Editing a minibinder against a helix-turn-helix regulator

The target is a helix-turn-helix transcriptional regulator from Cellvibrionaceae.

Target sequence: MNFIERIKELCRLEDLSREDFAEMCGMRYTRINNVLNSRGHIRIDELEQIGNAFPEYKHWIVFGVELPEAGQISPMTKHESGNSH

Starting binder: SKAEEKKVKETEKEIDELAKEAKKKAKEIEKKYPGEKKAKKRKEKIAKALSKFADKLIDKAQEVSDSLSSKGFEKVIDFMSSKLLELKNEFLNQ

Computed backbone of the complex, before any changes:
């Protein structure tokens, strides 16, 4: 699963429209839509904005890797097990 | 391009250096917290060390993104992901 597919999966699992996701990240809808349709490439400032909006998913979004013992998880892990089990 | 290939290889070497530092730290933690009694603390400490490594990788990616094409940047990110996963599997998924 690449970066773009991970963002699509995040939106699906969190019930976020692309417009909701853009708003949370402080990005324009058209920019998010272009990136997710592979019509533009993620920029350095956009990657930072996404990481700031979803700090617990930052490593998973960028690398596809979880470190749960350090508080770095994925939306799949968060929604499968709940938060404090 | 040959110039971009050189930049990617230089960046991969820098990533390898960061990975060596993280691996050394993980091994130090293994020695400091031995045995089953300390396993939960050991894994927590190692995960935090690997989290710092991942943060340094993100900083490096931001540093180099302007100097690389989209393909070159994706290659660098893939290399970083593989190094992070390799260390996670070595130290946390035993």
């Amino acid at each position: 699963m690449n970066f773009i597919e991970r963002i699509k999966e995040l939106c699906r699992l969190e019930d976020l429209s692309r417009e909701d996701f853009a708003e949370m990240c402080g990005m324009r809808y058209t920019r998010i839509n272009n990136v997710l349709n592979s019509r533009g490439h993620i920029r350095i400032d956009e990657l930072e904005q996404i990481g700031n909006a979803f700090p617990e998913y930052k490593h998973w979004i960028v690398f596809g890797v979880e470190l749960p013992e350090a508080g770095q998880i994925s939306p799949m892990t968060k929604h499968e097990s709940g938060n404090s089990h | 391009s040959k110039a971009e290939e050189k930049k990617v290889k230089e960046t991969e070497k820098e990533i390898d250096e960061l990975a060596k530092e993280a691996k050394k730290k993980a091994k130090e933690i293994e020695k400091k917290y031995p045995g089953e009694k300390k396993a939960k603390k050991r894994k927590e400490k190692i995960a935090k060390a690997l989290s710092k490594f991942a943060d340094k990788l993100i900083d490096k990616a931001q540093e180099v993104s302007d100097s690389l094409s989209s393909k070159g940047f994706e290659k660098v990110i893939d290399f970083m992901s593989s190094k992070l996963l390799e260390l996670k599997n070595e130290f946390l998924n035993q």

Every structure and binding outcome described here was predicted by a model, not measured.

Round 1 made the binder edits K48E, S70Y and S81A. Lys48 had rested against the target's Ala70, Ser70 had hydrogen-bonded to its His41, and Ser81 to the backbone of its Phe63. Predicted affinity increased, and this design became the running best. Both hydrogen bonds disappeared, but Tyr70 lay against target His41 and Phe3, Ala81 stayed on Phe63, and the binder's Phe73 also reached Phe3. The binder's new Glu48 only grazed Ala70. Broader nonpolar contact may have outweighed the lost bonds.

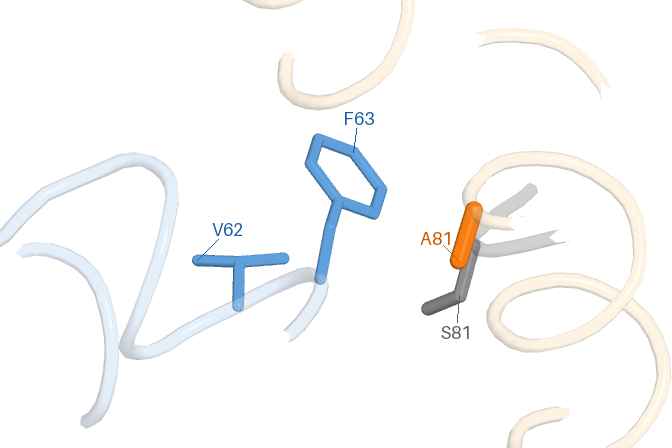
S81A beside target Val62 and Phe63, with the old side chain gray, the new one orange and the target's residues blue. Only one of the repeated predictions is pictured each time, with dashes for its possible hydrogen bonds; the text goes by what most predictions agree on, which may be fewer bonds.

Round 2 tried E44D, A54R and Q62I. Glu44 had brushed the target's Glu69, Ala54 sat against its His59, and Gln62 touched its Ile44 and hydrogen-bonded to its Glu48. Predicted affinity was far lower, and the model could not place the binder reliably. Arginine may have been too large for an alanine's space, and isoleucine cannot supply the side-chain hydrogen bond.

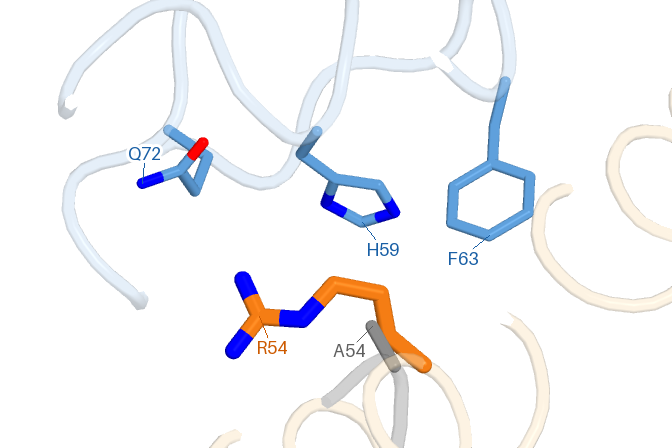
A54R with target His59, Phe63 and Gln72.

Round 3 combined L57I, Y70N and I77Y. Leu57 had touched the target's Phe63, Tyr70 its Phe3 and His41, and Ile77 its Phe3 and Phe63. The variant was expected to be a much weaker binder. Ile57 kept its contact, Asn70 hydrogen-bonded to target His41, and Tyr77 to Arg6 and the Val62 backbone. Neither 70 nor 77 still touched Phe3, suggesting that polar bonds were a poor exchange for covering that ring.

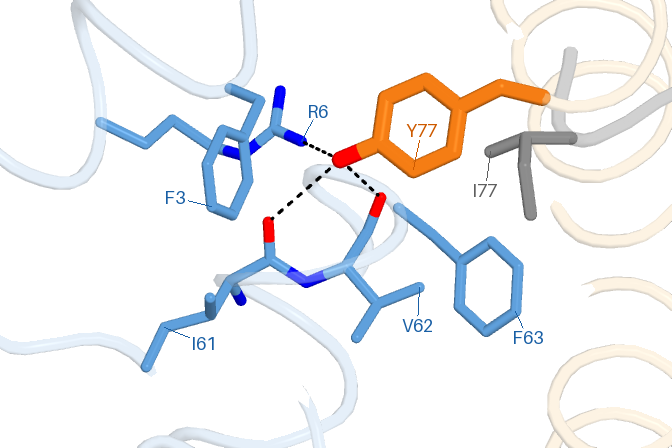
I77Y with target Phe3, Arg6, Val62 and Phe63.

In round 4 the edits were E48L, L50V and L84Q. The binder's Glu48 had grazed target Ala70, while Leu50 met Leu67 and Leu84 met Phe63 and Val65. Predicted affinity decreased sharply. Leu48 made no lasting contact, Val50 still reached target Leu67, and Gln84 left Val65 to the binder's Leu85. The binder's Ala47 and Ala61 lost target contacts too, so the shorter valine may have changed how their helix sat.

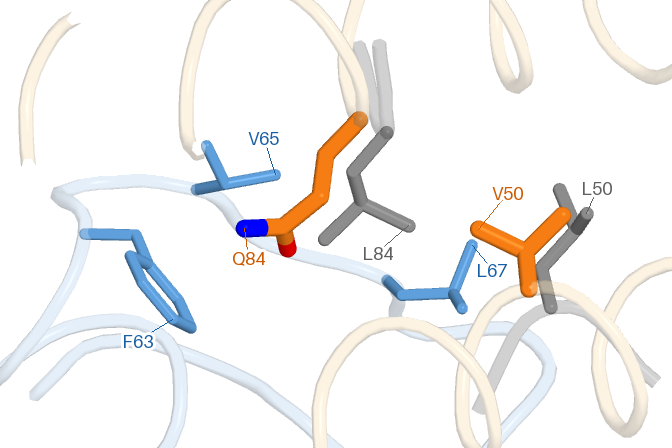
L84Q and L50V with target Phe63, Val65 and Leu67.

Round 5 introduced I58N, E74Y and A81W. Ile58 had nestled among the target's Glu48, Lys58, Val62 and Phe63, Ala81 touched Phe63, and Glu74 had no consistent partner. Predicted affinity was much lower, with no trustworthy arrangement of the complex. A polar amide in a largely greasy site could have been responsible, as could a bulky tryptophan where alanine had fitted.

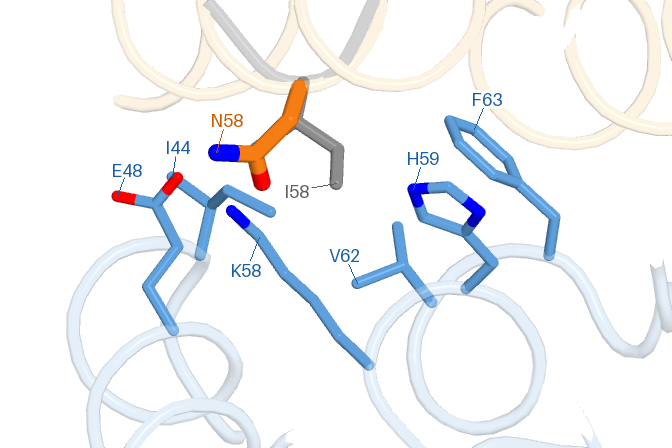
I58N laid onto the earlier design's pose, with target Glu48, Lys58, Val62 and Phe63.

Round 6 brought L50V, Y70I and L92F. Leu50 had leaned on the target's Leu67, Tyr70 spanned its Phe3 and His41, and Leu92 skimmed its Leu67 and Glu69. Again the design was expected to be a far weaker binder. Val50 kept its partner and Phe92 made fuller contact, but Ile70 reached only His41. The binder's Phe73 and Ile77 also left target Phe3, and uncovering that ring probably contributed.

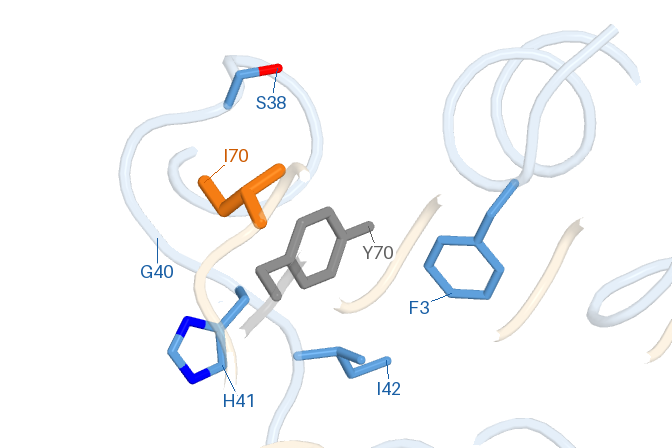
Y70I with target Phe3, His41 and Ile42.

Round 7 tested A47S, E74V and I77L. Ala47 had touched target Glu69 and Ala70, Glu74 nothing consistently, and Ile77 target Phe3 and Phe63. Predicted affinity was about the same, so the running best stayed. Ser47 kept only Glu69, and Leu77 only Phe3. The binder's Val74 reached Phe3 as its Phe73 moved off, so these modest substitutions seem to have traded contacts evenly.

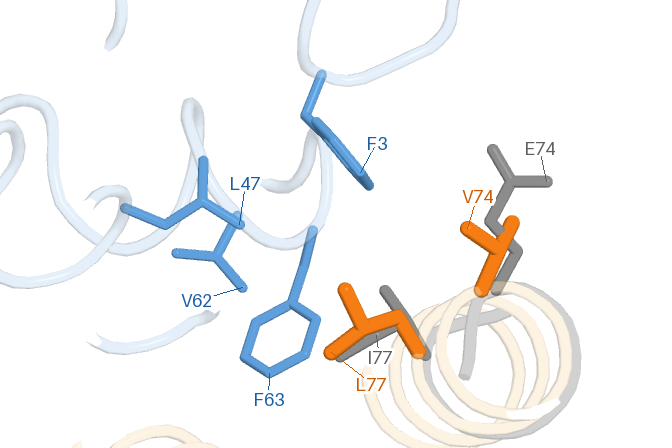
I77L and E74V with target Phe3, Val62 and Phe63.

Round 8 made A47N, S51I and D55E. Ala47 had sat by the target's Glu69 and Ala70, and Ser51 lightly touched its His59, Leu67 and Ala70. Asp55 formed a salt bridge with target Lys58 and a hydrogen bond with His59. Predicted affinity decreased steeply, and the binder's placement became uncertain. All three replacements were larger, and those at 47 and 51 may have crowded the target's loop.

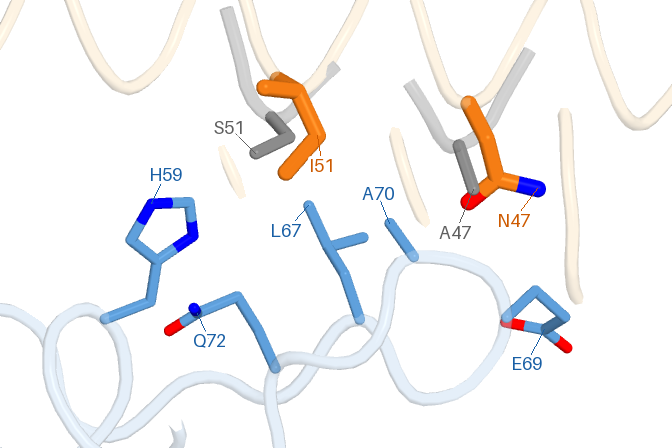
A47N and S51I with target His59, Leu67, Glu69 and Ala70.

Next, round 9 applied E44K, Y70D and A81S. Glu44 had grazed target Glu69, Tyr70 covered Phe3 and His41, and Ala81 met Phe63. Predicted affinity was lower. Lys44 still hardly met the target, while Asp70 hydrogen-bonded to its His41 and Ser81 to its Phe63 backbone. Positions 70 and 73 both lost Phe3. This resembled the starting interface and again suggested that nonpolar coverage was worth more than those bonds.

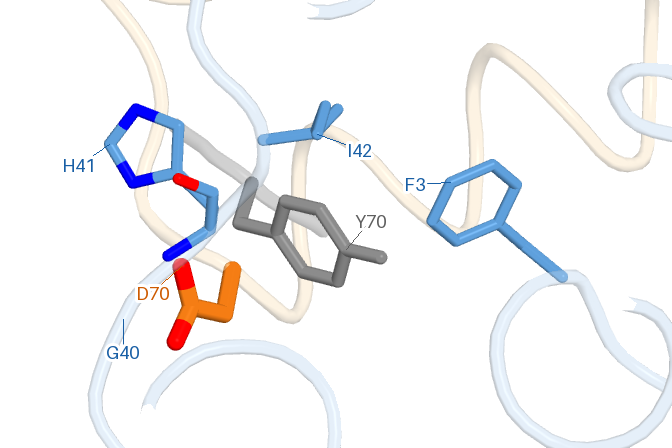
Y70D with target Phe3, His41 and Ile42.

The edits in round 10 were A47I, L50V and A81F. Ala47 had contacted the target's Glu69 and Ala70, Leu50 its Leu67, and Ala81 its Phe63. The result was expected to be a much weaker binder. Ile47 added target Leu67 and Val50 retained it, but Phe81 lay on Gly64 and Val65 instead of Phe63. The binder's Ala61 and Gln62 lost target Ile44, hinting that the extra bulk had shifted the binder.

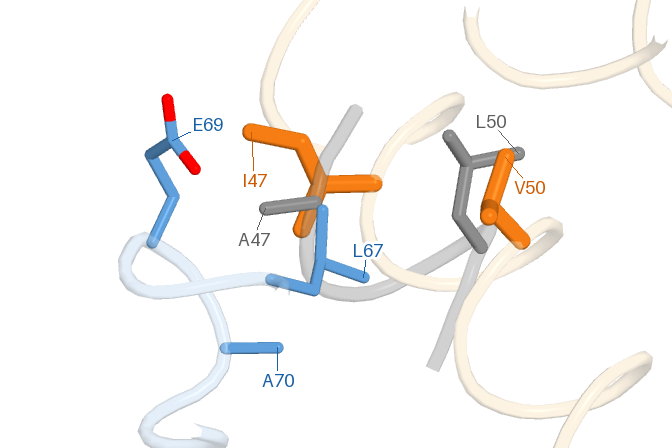
A47I and L50V with target Leu67, Glu69 and Ala70.

Round 11 combined Q62R, E74V and L84Q. Gln62 had touched target Ile44 and hydrogen-bonded to target Glu48, Glu74 had no regular partner, and Leu84 met Phe63 and Val65. Predicted affinity was higher, and all three edits were carried forward in the new running best. Arg62 formed a salt bridge with the target's Glu48, Val74 brushed Phe3, and Gln84 stayed on Phe63. The binder's Leu85 took over Val65, and its Ile77 gained Val62. The charge pair is a plausible cause, especially with the binder's acidic Asp59 near that same glutamate, but it was not tested alone.

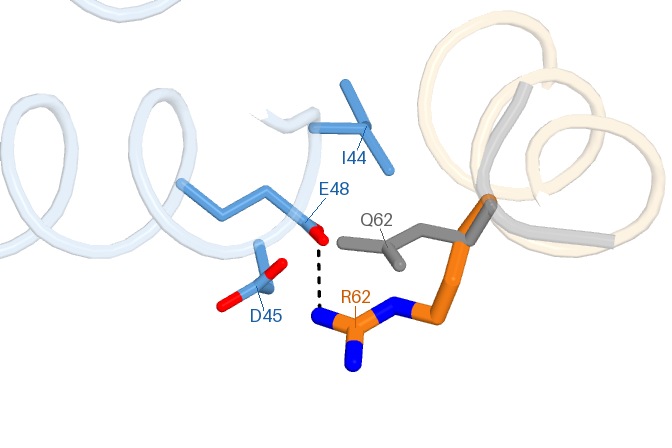
Q62R with target Ile44, Asp45 and Glu48.

Round 12 tried E44S, F73Y and I77T. Glu44 had skimmed the target's Glu69, Phe73 lay against its Phe3 and Ile44, and Ile77 against its Phe3, Val62 and Phe63. Predicted affinity decreased greatly. Ser44 had no stable partner, Tyr73 only grazed target Leu47 and Val62, and Thr77 only grazed Val62 and Phe63. Hydroxyl groups probably suited this nonpolar patch poorly.

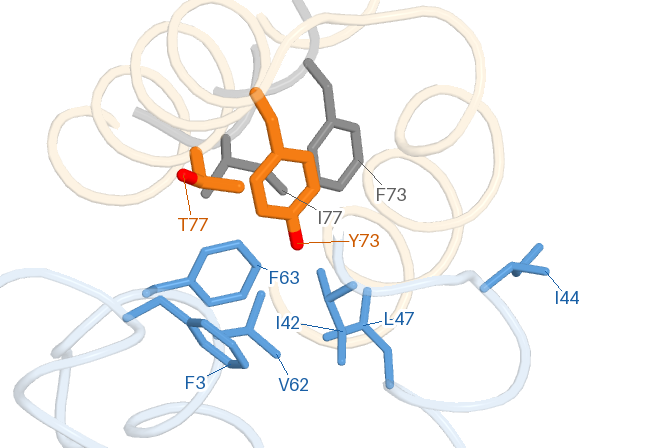
I77T and F73Y with target Phe3, Ile44, Leu47, Val62 and Phe63.

Round 13 made E44R, A47Y and S65L. Glu44 had been in slight contact with target Glu69 and Ser65 with target Ile44, while Ala47 rested on Glu69 and Ala70. Predicted affinity was far lower. Arg44 found no partner, Tyr47 met target Leu67 and Glu69, and Leu65 spread over target Ile42, Arg43 and Ile44. The binder's Ile58 lost target Glu48 and Val62, so gains at the edges may have unseated the center.

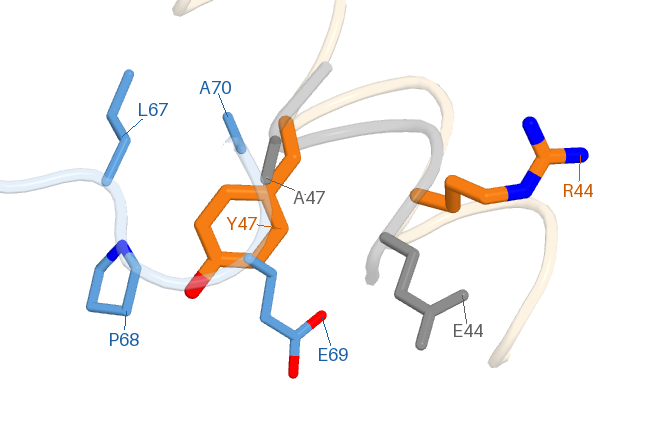
A47Y and E44R with target Leu67, Glu69 and Ala70.

In round 14 came A54H, K88F and L92N. Ala54 had touched target His59, Lys88 had hydrogen-bonded to the Glu66 backbone and lain along Leu67, and Leu92 had brushed Leu67 and Glu69. This was expected to be a far weaker binder, and no dependable complex emerged. As with arginine earlier, position 54 may have lacked room for the larger residue, though the other edits could have contributed.

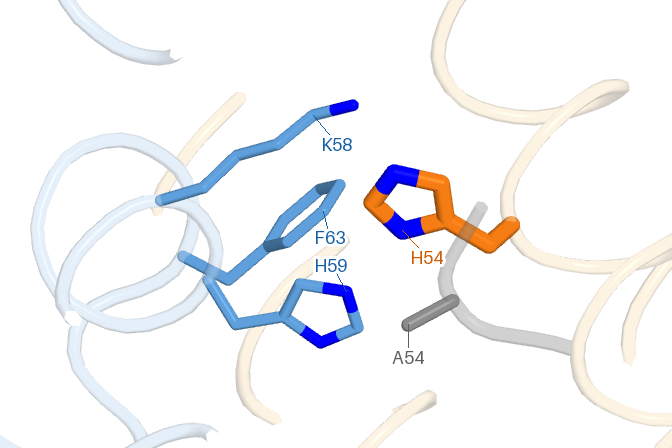
A54H with target Lys58, His59 and Phe63.

Round 15 tested E44A, A47F and I58G. Glu44 had grazed the target's Glu69, Ala47 met its Glu69 and Ala70, and Ile58 filled the space by its Glu48, Lys58, Val62 and Phe63. Predicted affinity decreased heavily, and the model could not settle on a binding position. Glycine removes a central side chain and tends to destabilize helices, while phenylalanine may have overfilled position 47.

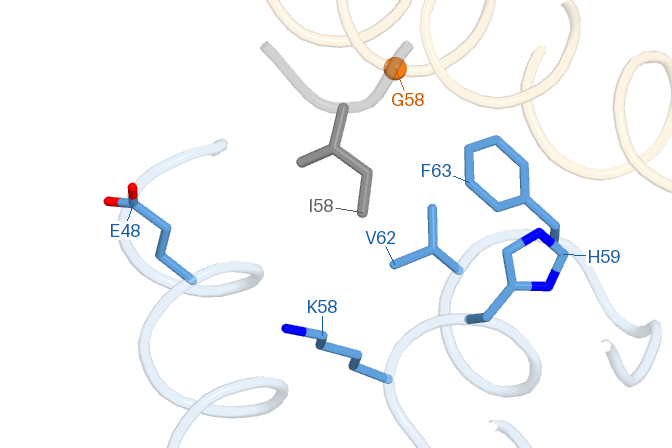
I58G with target Glu48, Lys58, Val62 and Phe63.

Round 16 introduced D55E, Q84L and K88I. Asp55 had bonded with target Lys58 and His59, Gln84 touched Phe63, and Lys88 engaged the Glu66 backbone and Leu67. Predicted affinity was essentially unchanged, and the edits were not kept. Glu55 preserved both bonds, Leu84 met target Val65, and Ile88 held Leu67 without the hydrogen bond. That bond appeared dispensable here, and D55E now looked an unlikely cause of the drop in round 8.

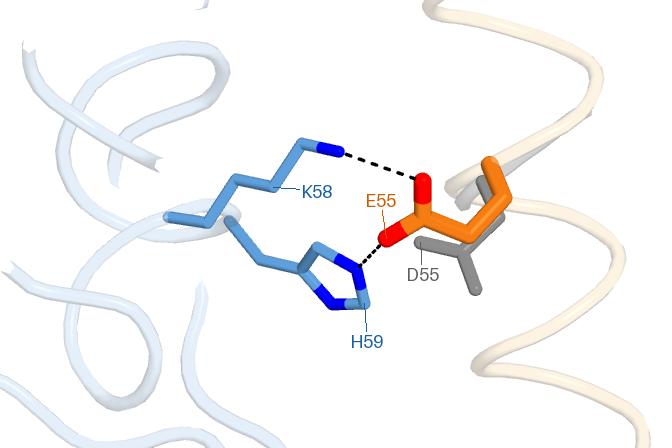
D55E with target Lys58 and His59.

Round 17 applied K43H, L57F and Y70F. Lys43 had skimmed the target's Glu69, Leu57 met its Phe63, and Tyr70 its Phe3 and His41. Predicted affinity was much lower. His43 and Phe57 kept the same partners, but Phe70 lost Phe3. The binder's Asp55 also lost its bonds to target Lys58 and His59, with Gln84 bonding to His59 instead. The larger ring at 57 may have pushed the interface out of register.

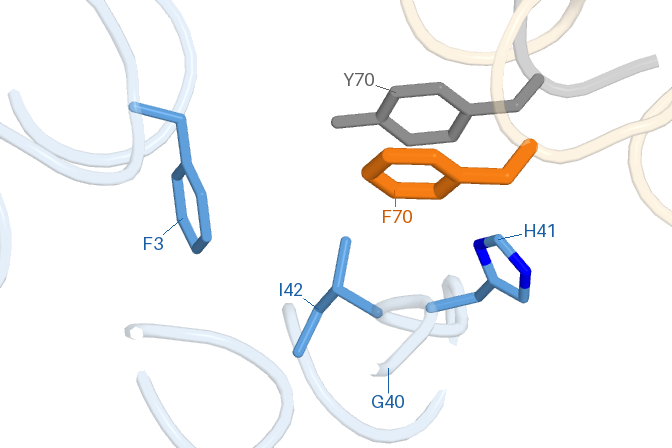
Y70F with target Phe3, His41 and Ile42.

Round 18 made F73W, M80I and K88T. Phe73 had touched target Phe3 and Ile44, Met80 touched Phe63, and Lys88 engaged Glu66 and Leu67. The variant was expected to be a much weaker binder. Trp73 exchanged target Phe3 for Leu47, Ile80 stayed on Phe63, and Thr88 hardly reached Leu67. The binder's Leu50 and Leu57 lost their contacts too, suggesting that the new shapes disturbed the fit along both interface helices.

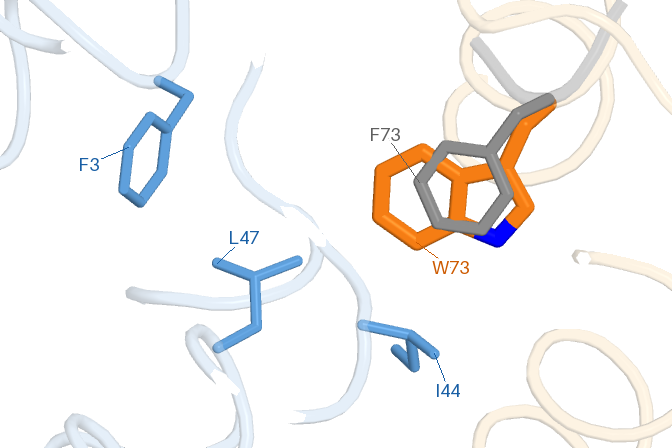
F73W with target Phe3, Ile44 and Leu47.

Round 19 tried R62Q, Y70S and Q84L, each restoring a starting residue. Arg62 had paired with the target's Glu48, Tyr70 covered its Phe3 and His41, and Gln84 met its Phe63. Predicted affinity decreased sharply. Gln62 made a hydrogen bond in place of the salt bridge, Leu84 regained target Val65, and Ser70 touched only His41. The binder's Phe73 and Ile77 left Phe3 as well. Since Q84L had been tolerated in round 16, the edits at 62 and 70 were the likelier causes.

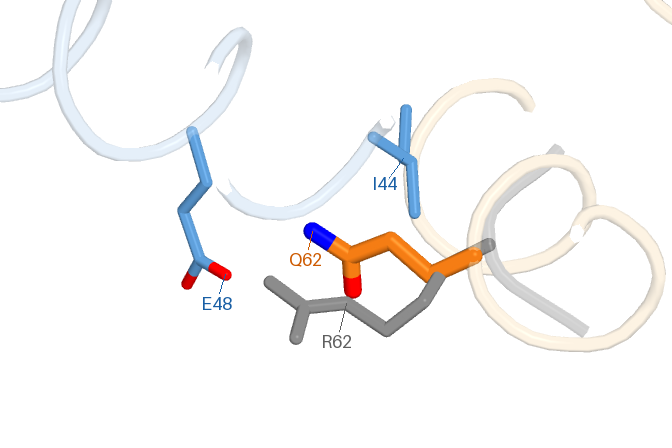
R62Q with target Ile44 and Glu48.

The best design overall came from round 11 and carried K48E, Q62R, S70Y, E74V, S81A and L84Q. Its predicted affinity was far higher than that of the starting binder, and its interface was modelled with confidence.

Final binder: SKAEEKKVKETEKEIDELAKEAKKKAKEIEKKYPGEKKAKKRKEKIAEALSKFADKLIDKAREVSDSLSYKGFVKVIDFMASKQLELKNEFLNQ

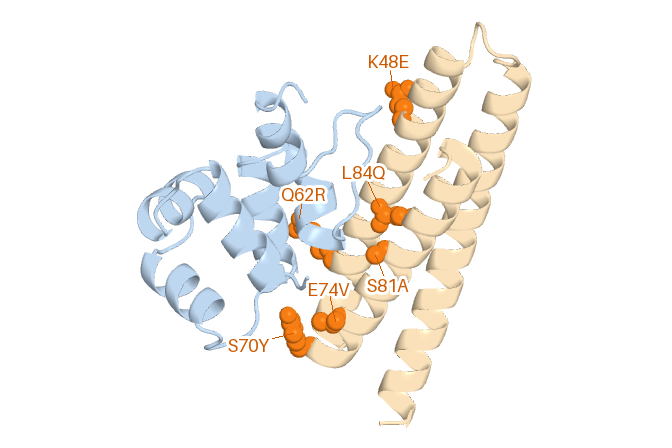
The final complex, with the target pale blue, the binder pale orange and the side chains that differ from the start as orange spheres.

Because edits always came in groups, the lessons for single positions are inferences. The predictions favor well-fitted nonpolar coverage of the target's Phe3, Ile44, Val62 and Phe63. On the binder, that means isoleucine at 58, phenylalanine at 73, isoleucine or leucine at 77, and Leu57 and Met80 against Phe63. Tyrosine was the only residue tried at 70 that reached both Phe3 and His41. Around this core, the predictions favor an acid at 55 for target Lys58 and His59, arginine at 62 for target Glu48, and leucine at 50 with a sizeable side chain at 88 for target Leu67.

They also favor keeping binder positions 47, 54 and 81 small, while 84 accepted glutamine or leucine. The things to avoid are bulk at those small positions, polar residues or glycine at 58, hydroxyl-bearing replacements at 73 and 77, and new hydrogen bonds or edge contacts gained at the expense of the nonpolar core. Valine at 50 also deserves caution, since every design carrying it had much lower predicted affinity, although its retained contact with Leu67 did not show why.